Interviewer: The target is an HPt domain-containing protein from Bacteroidia, possibly just one domain of it: MAYTDLNYLRNVTGGESEIIREMIELFISQIPEFSENMNNFLAEKKFLELGKEAHKAKSSVLVVGMEQLAKDLKTLQLLTLDGKGEETYADYVKEFDKQCNAAVDELKLELEKL

The starting minibinder is: DKEVERLKKELEEIIRKNPGNPEIVELYKEFQKLLEAFMENEEMKKQAPKLLKAFIKDVKSQIAKAEQQ

Backbone model:
């Protein structure tokens, strides 16, 4: 898997497929809302709201093992709190969308194997 | 949530009683990151008791295997 790592979730759940399925389905269901909210907050220059959304999204991507993206989302949150690096926010949101869309496709294939 | 707090206390006691097992200590550190992520998301928070129960069961199994060797 290129974008996600389910070994983390498998290790902490003892490999229970029901829990793994529920977490994957929750992730897939949440990504459209995170993407829509982040892009809207960015376009409306609501940067504190963007940072709060990044914080929520960080939790979801961690569950499916996207550790570097989670670190990037934390960085975005901290930048918005400090009012710094505004020129980079669009790149963070674009990368989030790219990686999460790919992750959703990847995880849908994993759901078929459960 | 009272169930989450009860399960967290149960897990902390298990870890405290097994301080010399580095694999369990490292697994617990990783689990704490995941649990924090669950508690910060209202929908995932509903699954936190299930996650804790699964992890406690797995840790107990690993401790039992280590004691057999």
């Amino acid at each position: 898997m290129a974008y996600t790592d389910l070994n983390y979730l498998r290790n902490v759940t003892g490999g229970e497929s029901e829990i793994i399925r529920e977490m994957i389905e929750l992730f897939i269901s949440q990504i459209p809302e995170f993407s829509e909210n982040m892009n809207n907050f960015l376009a409306e220059k609501k940067f504190l709201e963007l940072g709060k959304e990044a914080h929520k999204a960080k939790s979801s991507v961690l569950v499916v093992g996207m550790e570097q993206l989670a670190k990037d989302l934390k960085t975005l949150q901290l930048l918005t709190l400090d009012g710094k690096g505004e020129e980079t926010y669009a790149d963070y949101v674009k990368e989030f969308d790219k990686q999460c869309n790919a992750a959703v496709d990847e995880l849908k294939l994993e759901l078929e194997k459960l | 949530d009272k169930e989450v707090e009860r399960l967290k206390k149960e897990l902390e006691e298990i870890i405290r009683k097994n301080p010399g097992n580095p694999e369990i200590v490292e697994l617990y550190k990783e689990f704490q990151k995941l649990l924090e992520a669950f508690m910060e998301n209202e929908e995932m928070k509903k699954q936190a008791p299930k996650l804790l129960k699964a992890f406690i069961k797995d840790v107990k199994s690993q401790i039992a295997k280590a004691e057999q060797q």

Designer: All structures and outcomes here are computed rather than measured, with effects on binding judged from how the predicted complexes score at the interface.

Interviewer: What does K57R do in the binder's third helix?

Designer: It scores level with the starting design, which stays the baseline. The lysine only grazes the target's loop residue E16, while arginine forms a salt bridge with it. The binder's F31 also gains a backbone hydrogen bond to the target's Y8. An exposed charge pair competes with water, which may be why it adds so little.

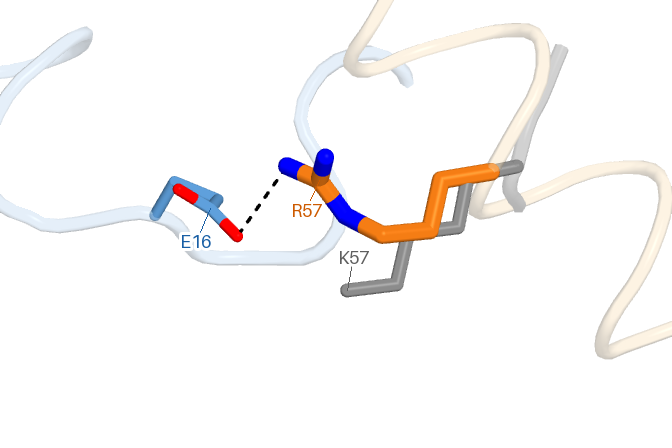
K57R beside the target's E16, with the old side chain gray, the new one orange and target residues blue. Only one of the repeated predictions is pictured each time, with dashes for its possible hydrogen bonds; the description keeps to bonds found in a majority of the models.

Interviewer: How about F38V, in the second helix?

Designer: That scores above the baseline and replaces it. Phenylalanine rests against the target's M23 and V63, which valine hardly reaches. However, the binder's L34 now meets the target's L9, and its M44 meets the target's F27, though its E43 leaves the target's L26. My inference is that a smaller residue lets its neighbors settle into this hydrophobic patch.

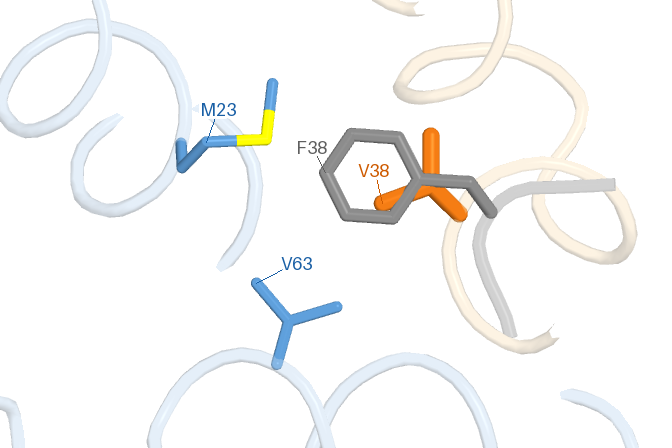
F38V with the target's M23 and V63.

Interviewer: And F55H, in the third helix?

Designer: The mutant comes out above the baseline, so H55 is carried forward. Phenylalanine lies against the target's V12, whereas histidine hydrogen-bonds to that residue's backbone, plausibly satisfying a polar group that phenylalanine cannot. The binder's L34 loses V12, but its L51 gains the target's I19, and its K50 gains a salt bridge to E18 and packing against E22.

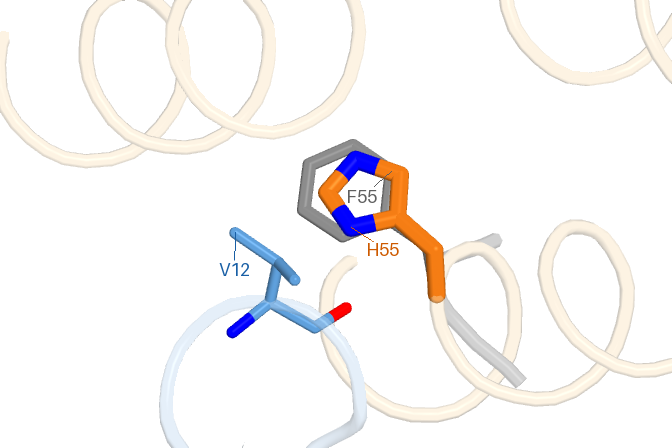
F55H with the target's V12.

Interviewer: What happens when E30Q removes a charge from the second helix?

Designer: The score is about the same, and the baseline stands. Glutamate makes a backbone hydrogen bond to the target's Y8, while glutamine simply leans on that tyrosine. The binder's L27 also picks up the target's N11. The charge appears dispensable here.

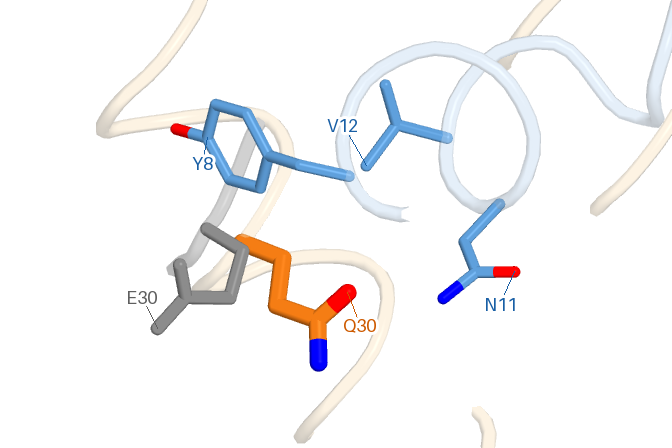
E30Q with the target's Y8, N11 and V12.

Interviewer: What about A54V/H55M, side by side in the third helix?

Designer: Together they score far below the baseline. Valine touches the target's T13 and E16, as alanine does, and methionine trades the hydrogen bond to the target's V12 backbone for plain packing. The binder's K50 stops packing against the target's E22, and its D58 leaves G14. The lost bond or extra bulk at 54 could be responsible, but the pair doesn't separate them.

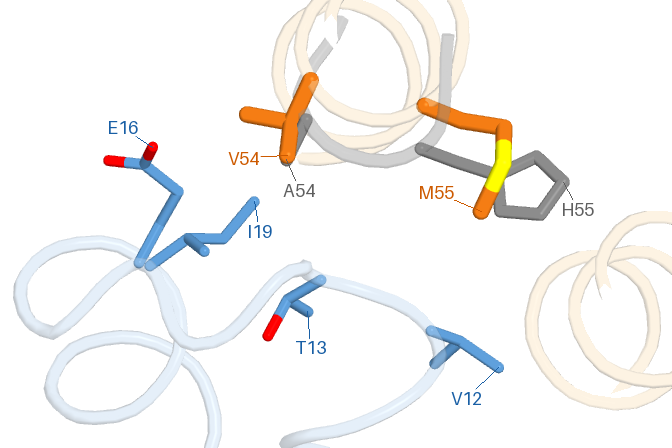
A54V/H55M with the target's V12, T13, E16 and I19.

Interviewer: Suppose F31W puts a larger ring on the second helix?

Designer: It falls below the baseline. Either ring sits against the target's V12, so tryptophan finds no new partner. Farther away, the binder's K50 loses its salt bridge to the target's E18 and its packing on E22. The bigger ring may shift how the helices sit, though the local contacts don't show that.

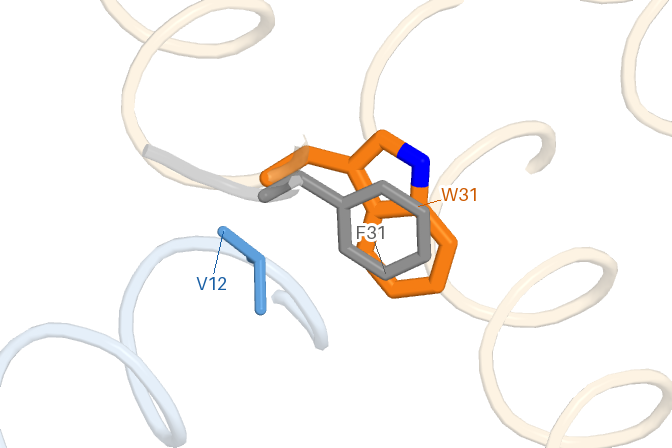
F31W with the target's V12.

Interviewer: And L27V, a turn earlier on that helix?

Designer: There is no real change in score, so leucine stays. It packs against the target's V12, while the shorter valine only brushes N11 and V12. That contact seems to contribute little.

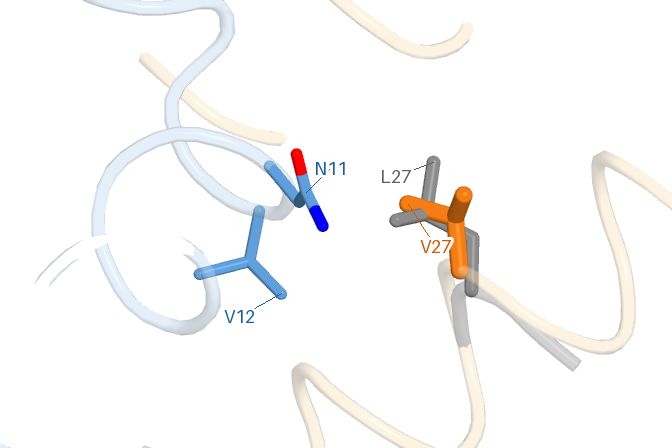
L27V with the target's N11 and V12.

Interviewer: How does K50V/A54S fare, in the third helix?

Designer: This mutant scores below the baseline. Valine keeps the lysine's contact with the target's I19 but gives up salt bridges to E18 and E22. Serine replaces alanine's packing with hydrogen bonds to the target's E16 and the backbone of T13, and the binder's Q47 gains E22. Losing a positive charge beside acidic residues is a plausible cost, although serine may share the blame.

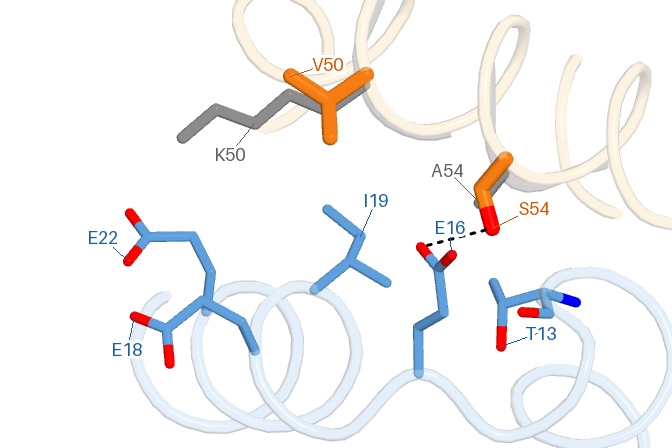
K50V/A54S with the target's T13, E16, E18, I19 and E22.

Interviewer: What of M44Q, near the start of the third helix?

Designer: Its score drops below the baseline's. Methionine nestles among the target's M23, L26, F27, S60 and V63. Glutamine gains hydrogen bonds to the target's Q30 and S60 but loses F27 and V63. Burying an amide costs it its water partners, so I infer that this largely greasy site prefers a nonpolar residue.

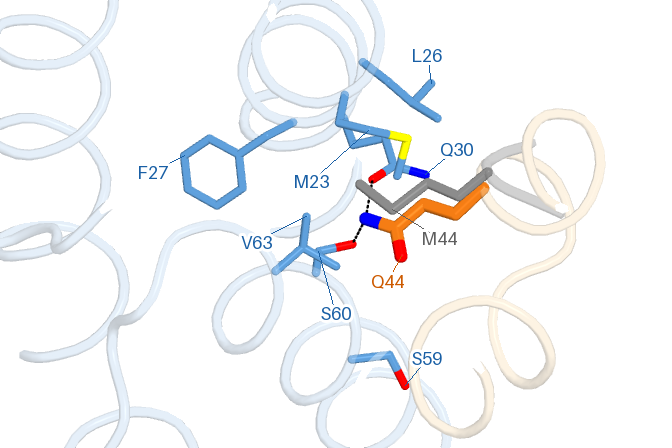
M44Q with the target's M23, L26, F27, Q30, S59, S60 and V63.

Interviewer: What if A37T/K57L changes both helices at once?

Designer: The pair lands below the baseline. In the second helix, threonine keeps alanine's contact with the target's L62 and adds packing and a backbone hydrogen bond to S59. In this baseline K57 forms a salt bridge with the target's E16, whereas leucine has no steady partner. The binder's K50 also loses E18. Lost charge pairing may matter, but neither mutation is isolated.

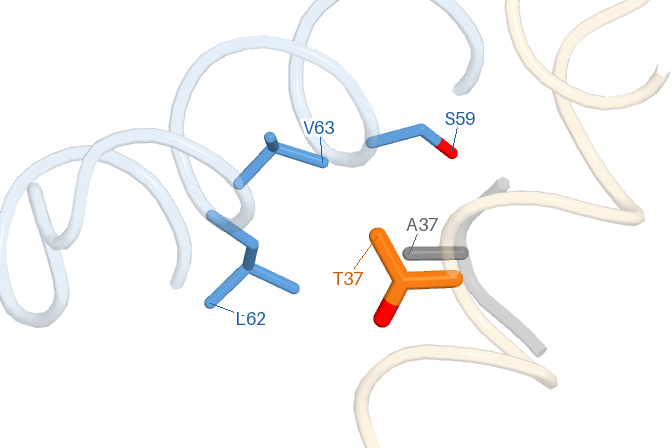
A37T with the target's S59, L62 and V63.

Interviewer: And A37V/K57R, at the same positions?

Designer: This one scores above the baseline, and both mutations are kept. Valine extends alanine's contact with the target's L62 to S59, and arginine preserves the E16 salt bridge. The binder's K50 again loses E18, so that bridge looks expendable. K57R was neutral alone, which hints at better nonpolar packing by valine, but that comparison used an earlier baseline.

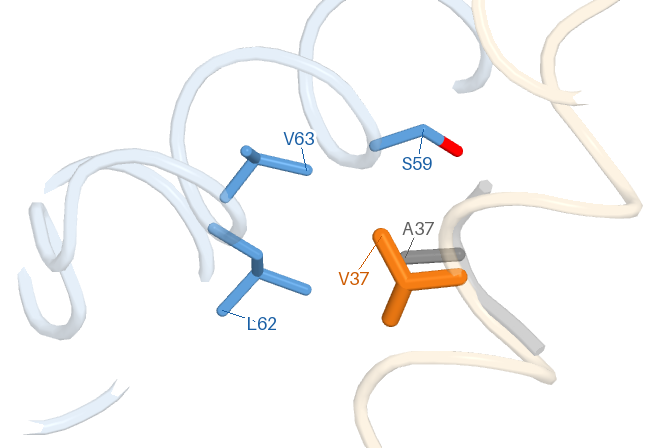
A37V with the target's S59, L62 and V63.

Interviewer: What does A54R do, facing the target's T13?

Designer: It scores far below the baseline. Alanine touches just T13, while arginine also reaches the target's I19 and forms a salt bridge with E16. Despite some gains elsewhere, the binder's L27, K50 and L51 lose packing on the target's V12, E22 and M23, respectively. A long side chain probably disturbs a close fit, consistent with the other mutants that enlarge position 54.

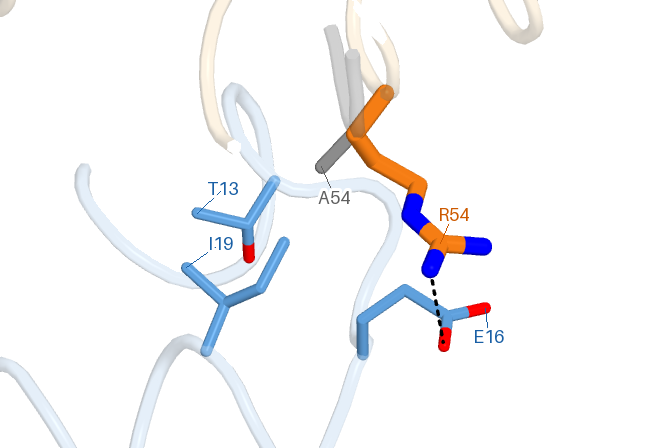
A54R with the target's T13, E16 and I19.

Interviewer: How about E30Q/D58H, in the second and third helices?

Designer: The combination rises above the baseline and takes its place. Glutamine still rests on the target's Y8, without the backbone hydrogen bond. Aspartate at 58 touches only the target's G14, whereas histidine also packs against T13 and hydrogen-bonds to the backbone of N11. Since E30Q was neutral on an earlier baseline, histidine is the likelier contributor, though it isn't tested alone.

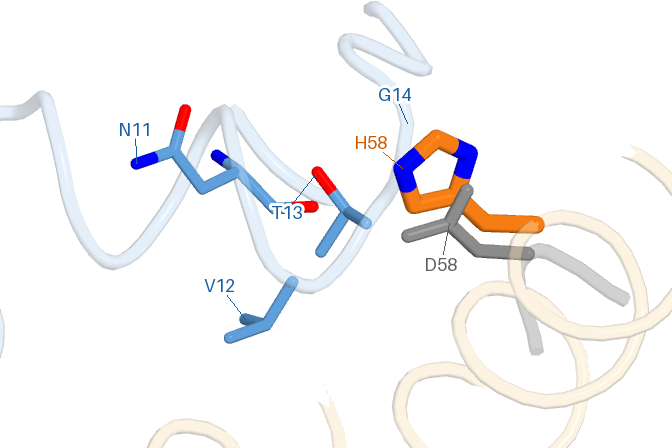
D58H with the target's N11, V12, T13 and G14.

Interviewer: And lengthening position 38 with V38M?

Designer: That puts the score below the baseline. Methionine packs against the target's M23, which valine scarcely touches, and the binder's V37 and N41 gain hydrogen bonds to the target's S59 and S60. But the binder's M44 loses M23 and F27, and its L51 loses I19. As with phenylalanine, bulk here seems to compete with more useful packing by M44.

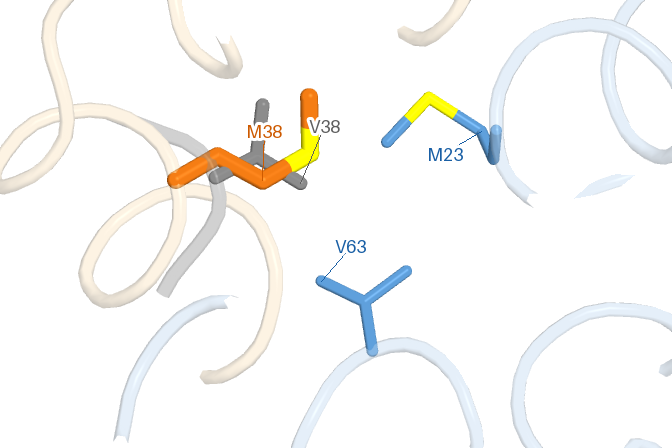
V38M with the target's M23 and V63.

Interviewer: What comes of M44F/Q47K, in the third helix?

Designer: It ties with the baseline, roughly, and isn't adopted. Phenylalanine keeps methionine's partners and adds the target's Q30. Lysine keeps glutamine's contact with the target's M23 and adds a salt bridge to E22. The binder's E43 gains the target's L26, but its L27 loses V12 and its L51 loses M23, perhaps offsetting the gains.

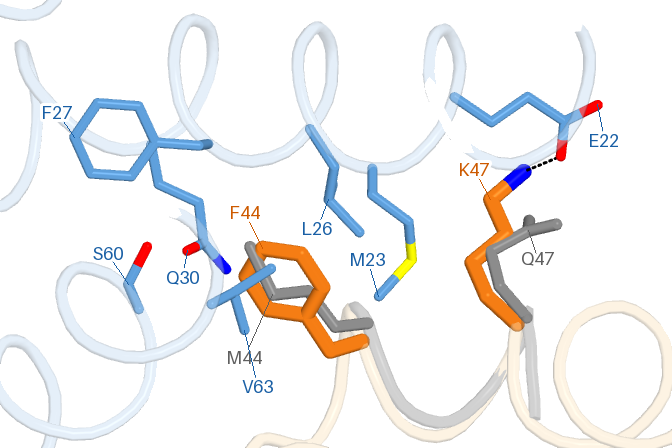
M44F/Q47K with the target's E22, M23, L26, F27, Q30, S60 and V63.

Interviewer: And M44F by itself?

Designer: Again the score matches the baseline, so methionine stays. The ring occupies the same site and reaches the target's Q30, while the binder's Q47 gains the target's L26 and its L51 loses M23. Either large nonpolar residue appears to suit, and Q47K evidently adds little alongside phenylalanine.

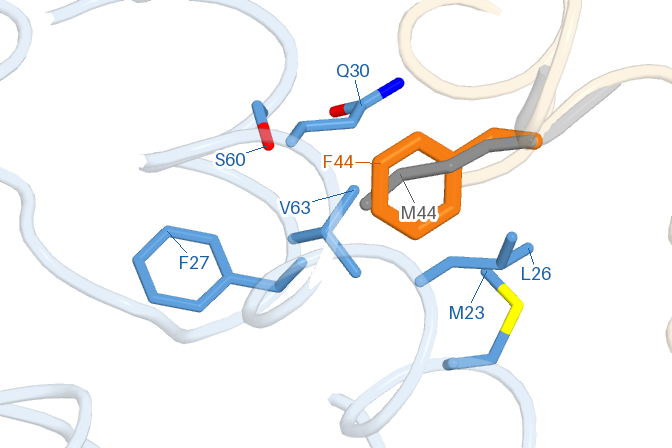
M44F with the target's M23, L26, F27, Q30, S60 and V63.

Interviewer: What about V37P, late in the second helix?

Designer: It scores neither above nor below the baseline, and valine is retained. Proline keeps the contacts with the target's S59 and L62 and adds V63. The binder's K33, L34 and E40 gain contacts with the target's Y8, L9 and S59, respectively. Proline often disrupts helices, but may be tolerated this near the end of one.

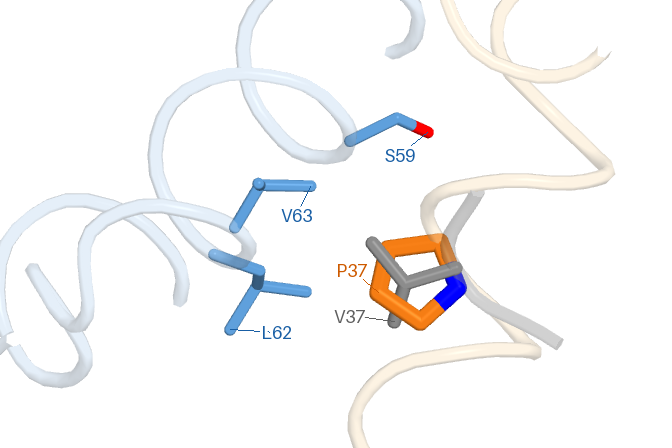
V37P with the target's S59, L62 and V63.

Interviewer: What if F31L takes away the ring?

Designer: The score holds about steady, leaving the baseline unchanged. Leucine has much less contact with the target's V12 than phenylalanine does. The binder's L34 takes up packing there, possibly compensating, while its L27 loses V12 and its L51 loses the target's M23.

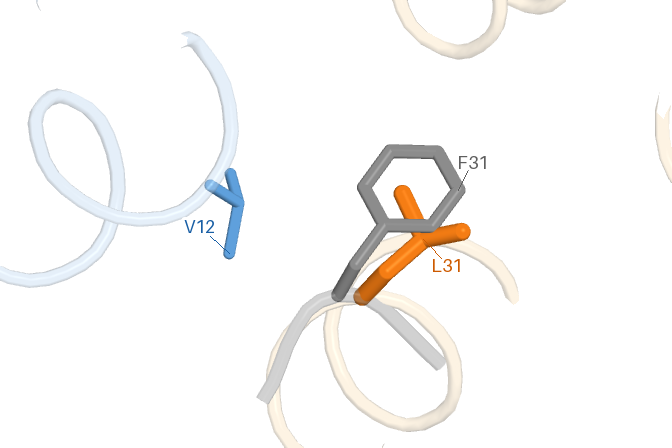
F31L with the target's V12.

Interviewer: And F31M?

Designer: It too is on a par with the baseline, and isn't kept. Methionine lies against the target's V12 as phenylalanine does, though the binder's L27 loses that contact. Position 31 seems to accept several nonpolar residues, provided they are smaller than tryptophan.

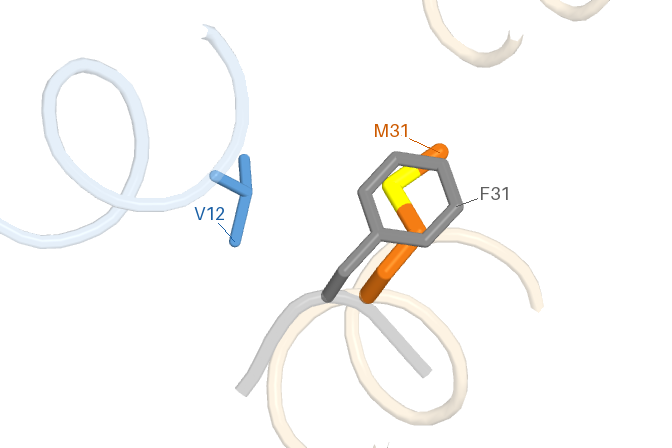
F31M with the target's V12.

Interviewer: Which design is best overall?

Designer: The one carrying E30Q/A37V/F38V/F55H/K57R/D58H scores far above the start, with a confidently predicted interface. Its sequence is: DKEVERLKKELEEIIRKNPGNPEIVELYKQFQKLLEVVMENEEMKKQAPKLLKAHIRHVKSQIAKAEQQ

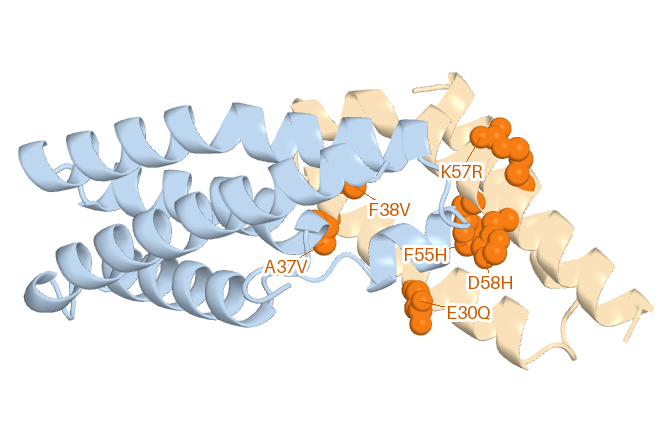
The final complex, with the target pale blue, the binder pale orange and side chains that differ from the start as orange spheres.

Interviewer: So what does this target want from a binder?

Designer: The predictions favor a large nonpolar residue, methionine or phenylalanine, at binder position 44, set among the target's M23, L26, F27, S60 and V63. Around it they favor a small residue at 38, valine or proline at 37 against the target's S59 and L62, and a medium-sized hydrophobic residue at 31 against V12. The binder's L34 and L51 extend this packing.

Along the target's N11 to G14, they favor histidine at 55 and probably at 58, hydrogen-bonding to the backbone, with alanine at 54. Positive residues at 50 and 57 complement the target's E22 and E16, though the evidence for needing them comes from paired mutations.

They disfavor bulk at 38 or 54, tryptophan at 31 and polar glutamine at 44. Added salt bridges or hydrogen bonds are not enough to improve predicted binding when surrounding packing is lost.